Side-chain swaps in a minibinder against an SDR family oxidoreductase

The target was an SDR family oxidoreductase from Actinomycetes.

Target sequence: MARLDTEGRALAVELAPVRVNVIQPGVIRTELWDRSVPDPEAFLHDAASALLTQRVGTPEEAAAAYLFILDNAYVTGTTLAIDGAAPPTRPPPPSTPAHALGPGTPRFG

Starting binder: MKVKLEDWDQIIVTFFNLGEDASAVAEAIAKALGAEPAEKEDDEELDELLSSMDFVYFAENPKTGERVYMAFSDDYIIIFLRRR

Predicted starting complex, target first:
């Protein structure tokens, strides 16, 4: 159980028959943005414009993915992205933005 | 960690993008399960698991009795389901 950062499938094997799955939400429309960025409307508009869905997700849409996993006992060891088909980014190099810079520091690499 | 895994049916691990509001998603999950937030159980093993998390949300589905425990930090939510 110590290494959750890389492979949910390996954990699902180790803990079987307990089901282990990973869900990766993309940008979700929440009230957080009203307090986290200077211009929430522009931020969400820019985020949406990069998605195939042309809109960000809702908390209810994200929750539906969790419910699907909870209710389907045949599903284990999987990773499900719910992100409007954001442009392919490689699995990010080790979380530079989250661990090194703190929230709210936008950077291009 | 000293959680007794035989008491759990499944674990869902999630990773949030930077800046997501995990509490809004957790609340939406609880609402969709038909559950209300519930008082935390006095469970020593569960307390050990959850002690490192920033926030813990408990809900019980009143129709099925299933309990959803949602613990999260800035980066992820972990959901436990305990059968009665």
């Amino acid at each position: 159980m110590a290494r959750l950062d890389t492979e949910g499938r390996a954990l699902a094997v180790e803990l079987a028959p307990v089901r282990v799955n990973v869900i990766q939400p993309g940008v979700i429309r929440t009230e957080l943005w009203d307090r986290s960025v200077p211009d929430p409307e522009a931020f969400l508009h820019d985020a949406a414009s990069a998605l195939l869905t042309q809109r960000v997700g809702t908390p209810e849409e994200a929750a539906a993915a969790y419910l699907f996993i909870l209710d389907n006992a045949y599903v284990t060891g999987t990773t499900l992205a719910i992100d409007g088909a954001a442009p392919p980014t490689r699995p990010p190099p080790p979380s530079t933005p989250a661990h090194a810079l703190g929230p709210g520091t936008p950077r291009f690499g | 960690m000293k959680v007794k895994l035989e008491d759990w049916d499944q674990i869902i691990v999630t990773f949030f993008n930077l800046g997501e509001d995990a509490s809004a998603v957790a609340e939406a999950i609880a609402k969709a399960l038909g559950a209300e937030p519930a008082e935390k159980e006095d469970d020593e093993e569960l307390d050990e698991l959850l002690s490192s998390m920033d926030f813990v949300y408990f809900a019980e589905n009143p129709k099925t009795g299933e309990r959803v425990y949602m613990a999260f930090s800035d980066d992820y939510i972990i959901i436990f389901l305990r059968r009665r």

All structures and changes in binding described here were computed by a predictive model, and none was measured.

The first mutant, F16Y, added a hydroxyl to a binder loop residue that rested on target P25. It was a poorer predicted binder than the starting sequence, which remained the working design. The tyrosine only grazed P25 and the binder shifted, suggesting that a plain nonpolar ring suited the proline better.

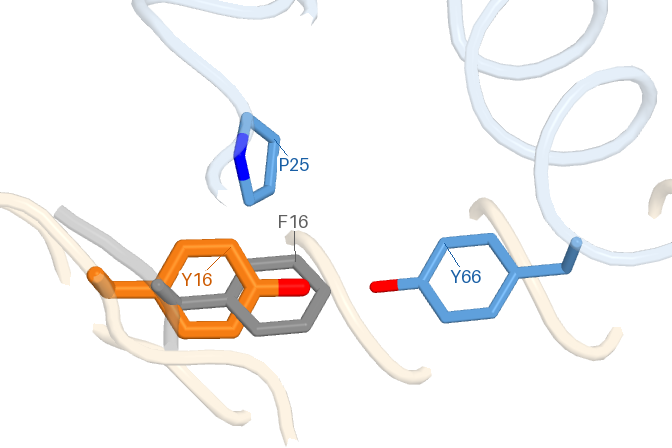
F16Y beside target P25 and Y66, with the old side chain gray, the new one orange and target residues blue. These views use one predicted model apiece and draw its polar contacts as dashes; the text goes by what most predictions agree on, which may be fewer bonds.

In Q10R+A24S+V25T, first-strand Q10 had touched target R19 and L70, while on the first helix A24 had met target T30 and P59, and V25 target A62. The result was a predicted loss. R10 kept its contacts but placed a positive charge near target R19, and the two polar helix residues largely let go. Repulsion, lost nonpolar packing or both could have been responsible.

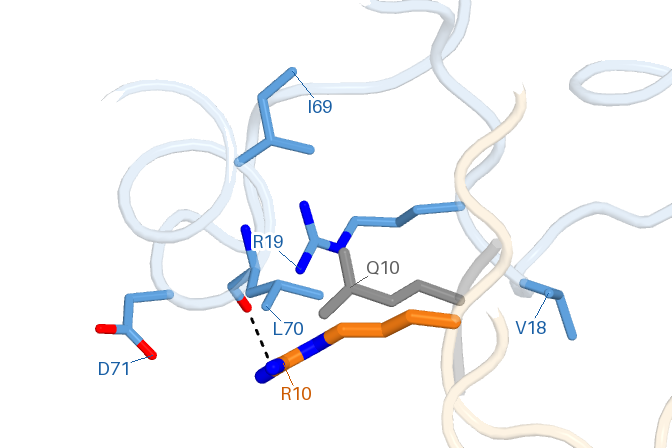
Q10R with target V18, R19, I69, L70 and D71.

D9I+G19V+L33V changed D9, whose backbone hydrogen-bonded to that of target R19, loop residue G19, which brushed target L32, and helix residue L33, which leaned on target L67. It scored below the working design. The backbone bond disappeared, V19 found no lasting partner, and the shorter V33 scarcely reached L67, so no one swap could be blamed.

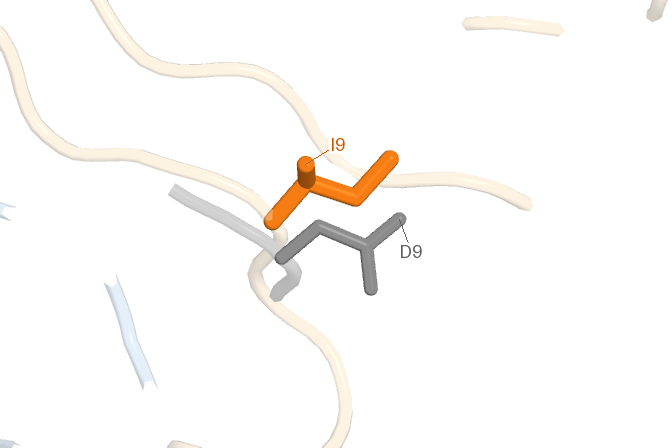
D9I, with no target residue close enough to draw.

I11L+L18W+I29W replaced I11, backbone-paired with target R19 and N21, loop residue L18, lightly touching target W33, and helix residue I29, seated against target A63 and Y66. This was a poorer predicted binder. The model could not place it reliably, so crowding by the tryptophans was only a guess.

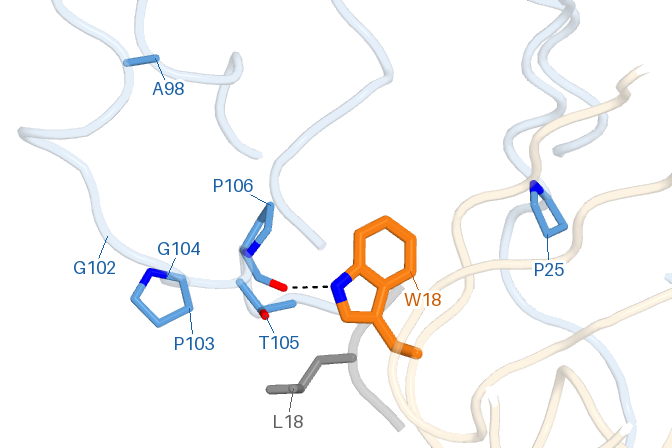
L18W with target P25, A98 and G102 through P106.

I29Y altered only the helix contact with target A63 and Y66. It brought a predicted loss, with no dependable binding arrangement. An aromatic ring may have been too bulky for the space between the binder and target helices.

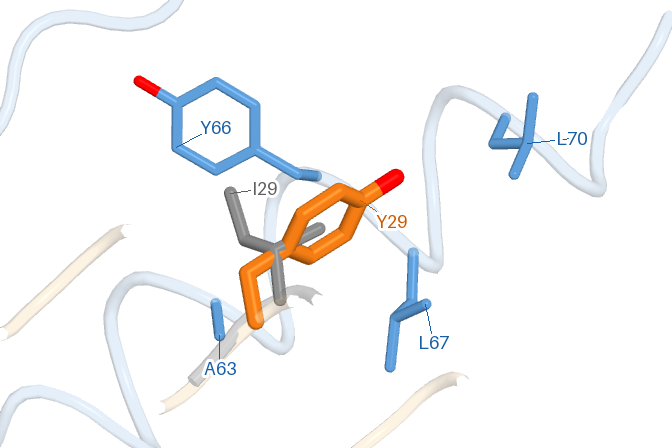
I29Y with target A63, Y66, L67 and L70.

I79G removed a fourth-strand side chain that just reached target Y66. The mutant scored below the working design, and its position on the target was uncertain. Glycine favors strands poorly and leaves a cavity, so the damage may have been to the binder's own fold.

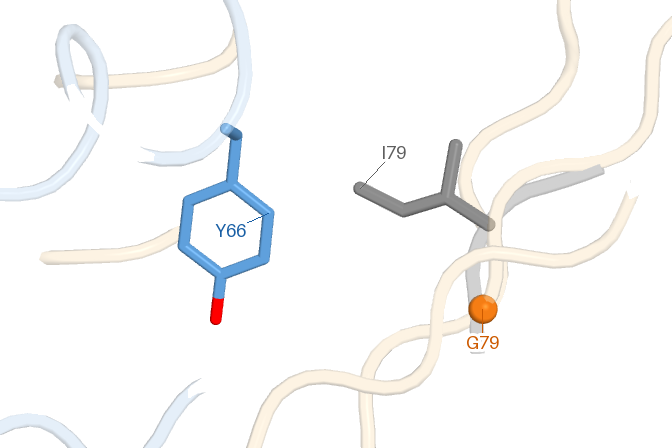
I79G near target Y66, with the mutant laid onto the earlier design's pose.

D9I by itself revisited the residue backbone-paired with target R19. It was a poorer predicted binder. The hydrogen bond vanished again and the binder moved, bringing its L81 against target L70. Although the bond belonged to the main chain, the side chain apparently helped position that end of the strand.

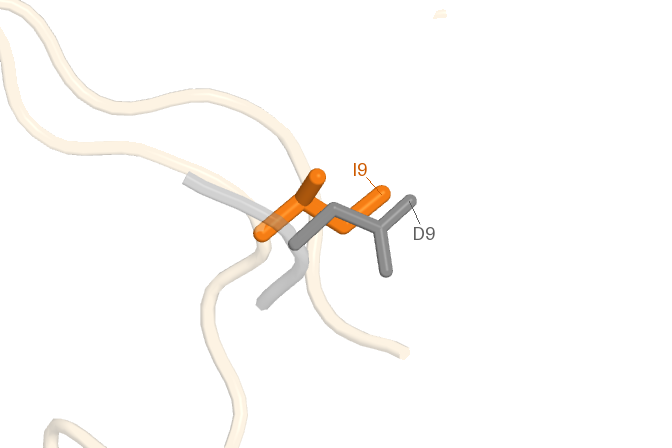
The single swap D9I, with no target residue within drawing range.

I29N put a small polar amide where isoleucine had met target A63 and Y66. This mutant was expected to be a weaker binder, and no trustworthy complex emerged. Together with I29Y, it suggested that the position needed both moderate size and nonpolar character.

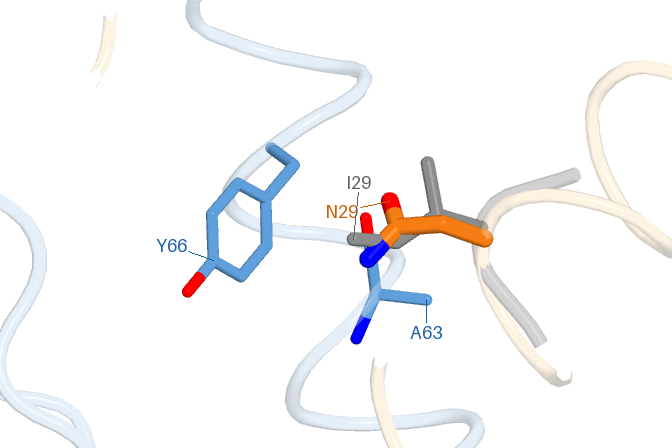
I29N with target A63 and Y66.

F15I changed a first-strand residue in glancing contact with target L4, I23, Q24 and P25. Predicted binding was essentially unchanged, and the swap was not kept. I15 settled against target L4 and D5 and formed a backbone bond with target I23, while binder N17 lost its bond to the backbone of target P25. New contacts alone did not guarantee a gain.

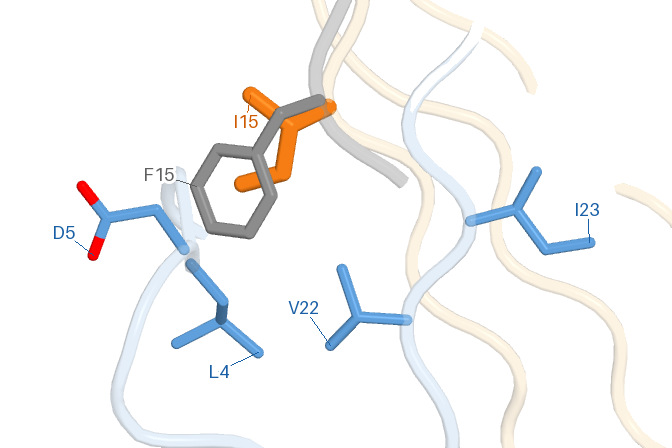
F15I with target L4, D5, V22 and I23.

V25I added one carbon to the helix side chain lying against target A62. It produced a large predicted gain and became the working design. I25 reached target P25 as well as A62, and in the adjusted pose binder T14 also met P25. The longer side chain probably filled a nonpolar gap. Binder N17 lost its hydrogen bond here too, so that bond appeared dispensable.

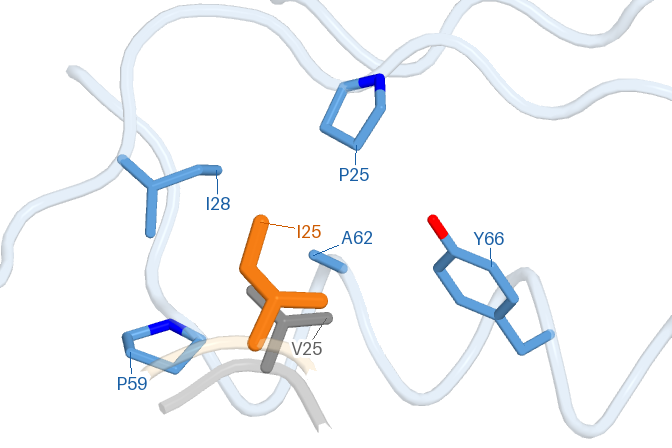
V25I with target P25, I28, P59, A62 and Y66.

G19K+A24K+L33M lengthened three residues: G19 at the fringe of target L32, A24 against target T30, and L33 against target L67. The mutant scored far below the new working design. M33 held its contact, K24 moved to target P59, and K19 had no stable partner. The binder shifted, and its D9 and I11 lost their backbone bonds to target R19. That frayed pairing was a plausible cause, though it could not be traced to one swap.

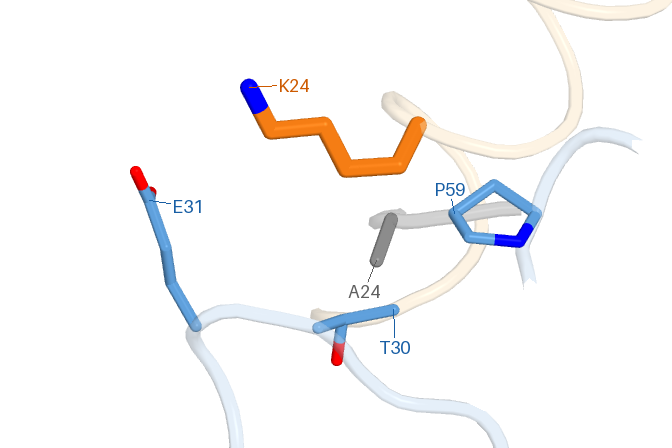
A24K with target T30, E31 and P59, the old binder laid onto the new pose.

E48R reversed a charge on the second helix, at a position with no sustained target contact. A large predicted loss followed. R48 also stayed clear of the target, while binder R83 gained a salt bridge to target D71 and I25 slipped off target P25. These indirect changes did not readily explain the size of the loss.

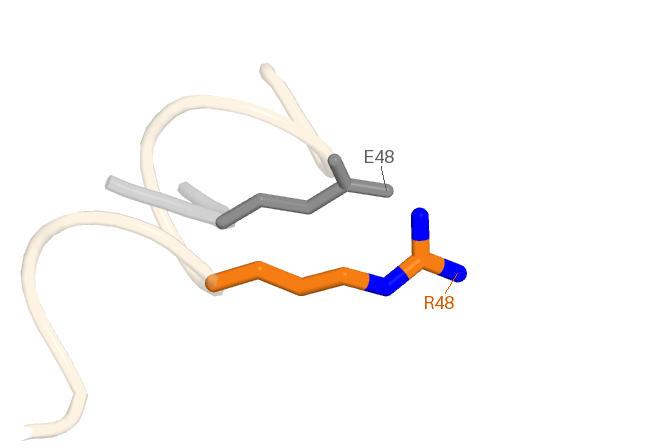
E48R, the old binder laid onto the new pose, with no target residue near enough to draw.

V13I enlarged a first-strand residue whose backbone paired with target N21 and I23. It was a far poorer predicted binder. The pose changed and I13 kept the pairing only with N21. An extra carbon had helped at position 25, but here there seemed to be no room for it.

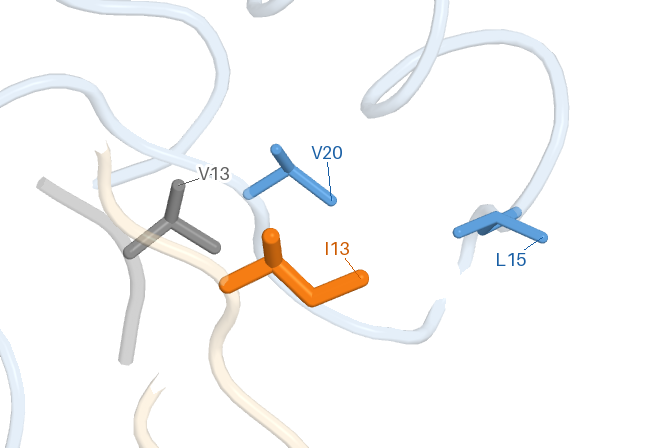
V13I with target L15 and V20, the old binder laid onto the new pose.

T14S+E48R+L81A combined the distant charge reversal with two smaller side chains. T14 had touched target I23 and P25 and hydrogen-bonded to target Y66 and the I23 backbone, while fourth-strand L81 lay against target L70. The mutant scored above the working design and replaced it, with all three swaps joining V25I. S14 kept its hydrogen bonds, both S14 and I25 pressed against Y66, and A81 hardly touched L70. Binder D21 traded a salt bridge with target R35 for a hydrogen bond to target T30, and binder N61 bonded to target D71. Less bulk may have allowed closer seating, particularly as E48R alone had been unfavorable.

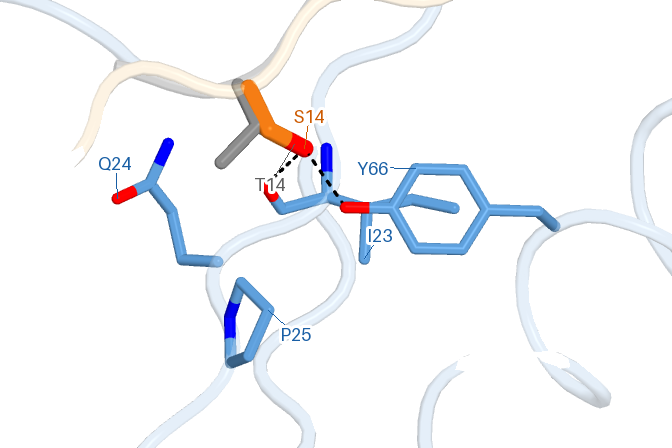
T14S with target I23, Q24, P25 and Y66.

S14T+I25V+R48E restored three original residues. S14 had bonded to target I23 and Y66, I25 had touched target P25, A62 and Y66, and R48 had no regular partner. The mutant scored about level with the working design, which was retained. T14 kept the hydrogen bonds, and V25 reached A62 and Y66 but not P25. Because this mutant differed from the start only by L81A, that swap appeared sufficient for a similar predicted gain. The benefits of V25I and L81A did not seem simply to add up.

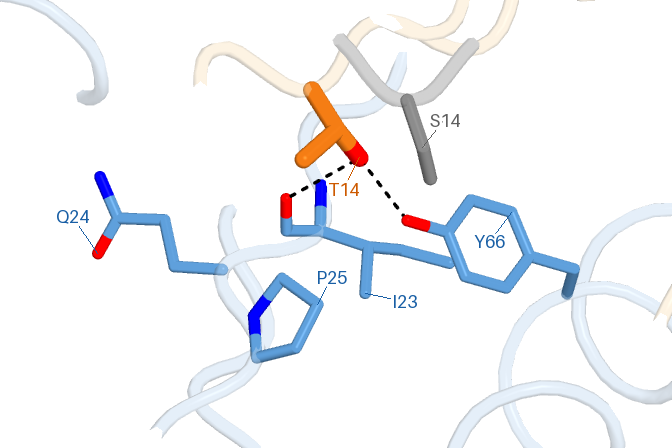
S14T with target I23, Q24, P25 and Y66.

F16W+N61Q+E66Y changed F16 on target P25, second-strand N61, bonded to target D71, and third-strand E66, which skimmed target L70. It was expected to be a weaker binder. W16 stayed on P25, but Q61 lost the bond and the new tyrosine made only faint contact. As the binder shifted, its D21 left target T30 and its I25 left target Y66. The added bulk may have unseated it.

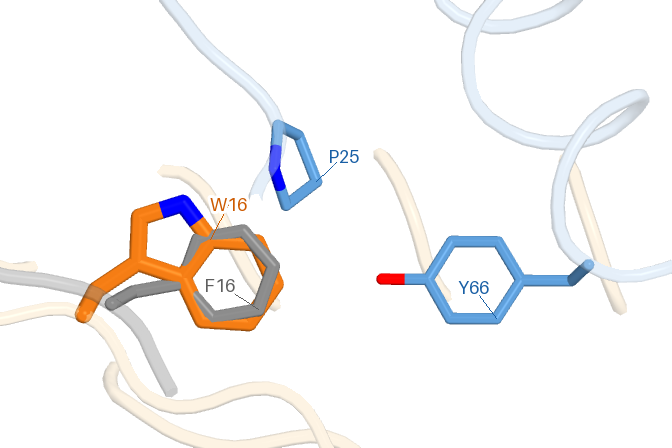
F16W with target P25 and Y66, the old binder laid onto the new pose.

V13Q placed a longer, polar side chain on the residue paired with target N21 and I23. The outcome was a large predicted loss. The backbone pairing survived despite a shift in pose, so the contacts did not explain it. Taken with V13I, it pointed to a site that preferred a compact nonpolar side chain.

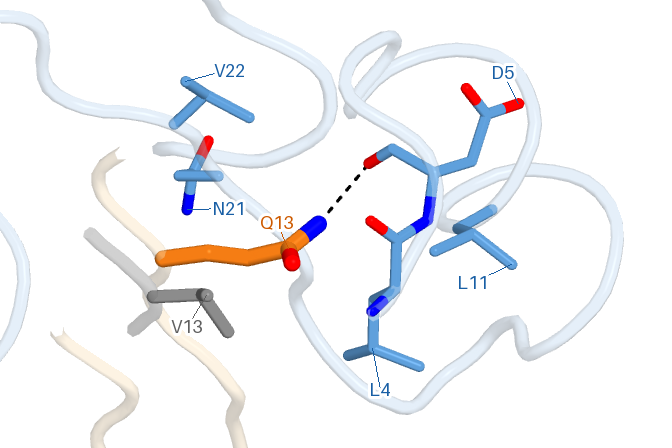
V13Q with target L4, D5, L11, N21 and V22.

The best design overall was T14S+V25I+E48R+L81A, a far better predicted binder than the start, with a confidently modelled interface.

Final binder: MKVKLEDWDQIIVSFFNLGEDASAIAEAIAKALGAEPAEKEDDEELDRLLSSMDFVYFAENPKTGERVYMAFSDDYIIIFARRR

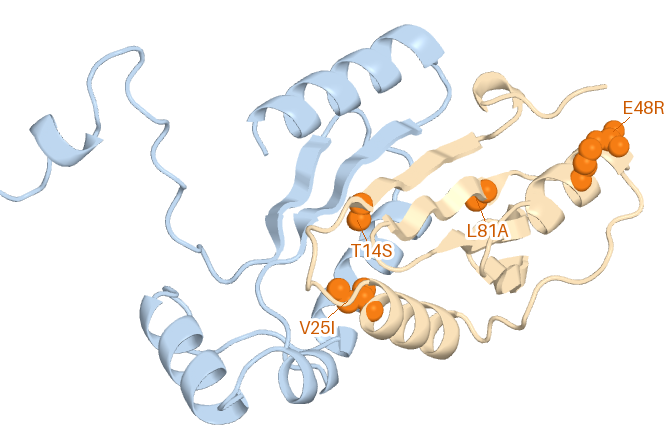
The final complex, with the target pale blue, the binder pale orange and side chains that differ from the start as orange spheres.

The predictions favored a binder whose strand from D9 to S14 ran along target R19, N21 and I23, with I12 against target I23, Y66, I69 and L70. That strand did best with aspartate rather than isoleucine at 9 and with valine at 13. Either serine or threonine at 14 supplied a hydroxyl for target Y66, and phenylalanine at 16 suited target P25.

On the binder's helix, the predictions favored medium-sized nonpolar side chains: isoleucine at 25, or valine when 81 was alanine, and isoleucine at 29, facing target A62, A63 and Y66. On the fourth strand they favored keeping I79 near target Y66 and a small residue at 81 beside target L70. Polar contacts completed the modelled interface, with binder D21 meeting target T30, and binder N61 and K63 meeting target D71.

The predictions disfavored larger residues at 13, tyrosine at 16, aromatic or polar residues at 29, glycine at 79, and E48R without accompanying swaps. Positive charge beside target R19 and polar or charged residues at 24 and 25 also looked unfavorable, although these were tested only in combinations.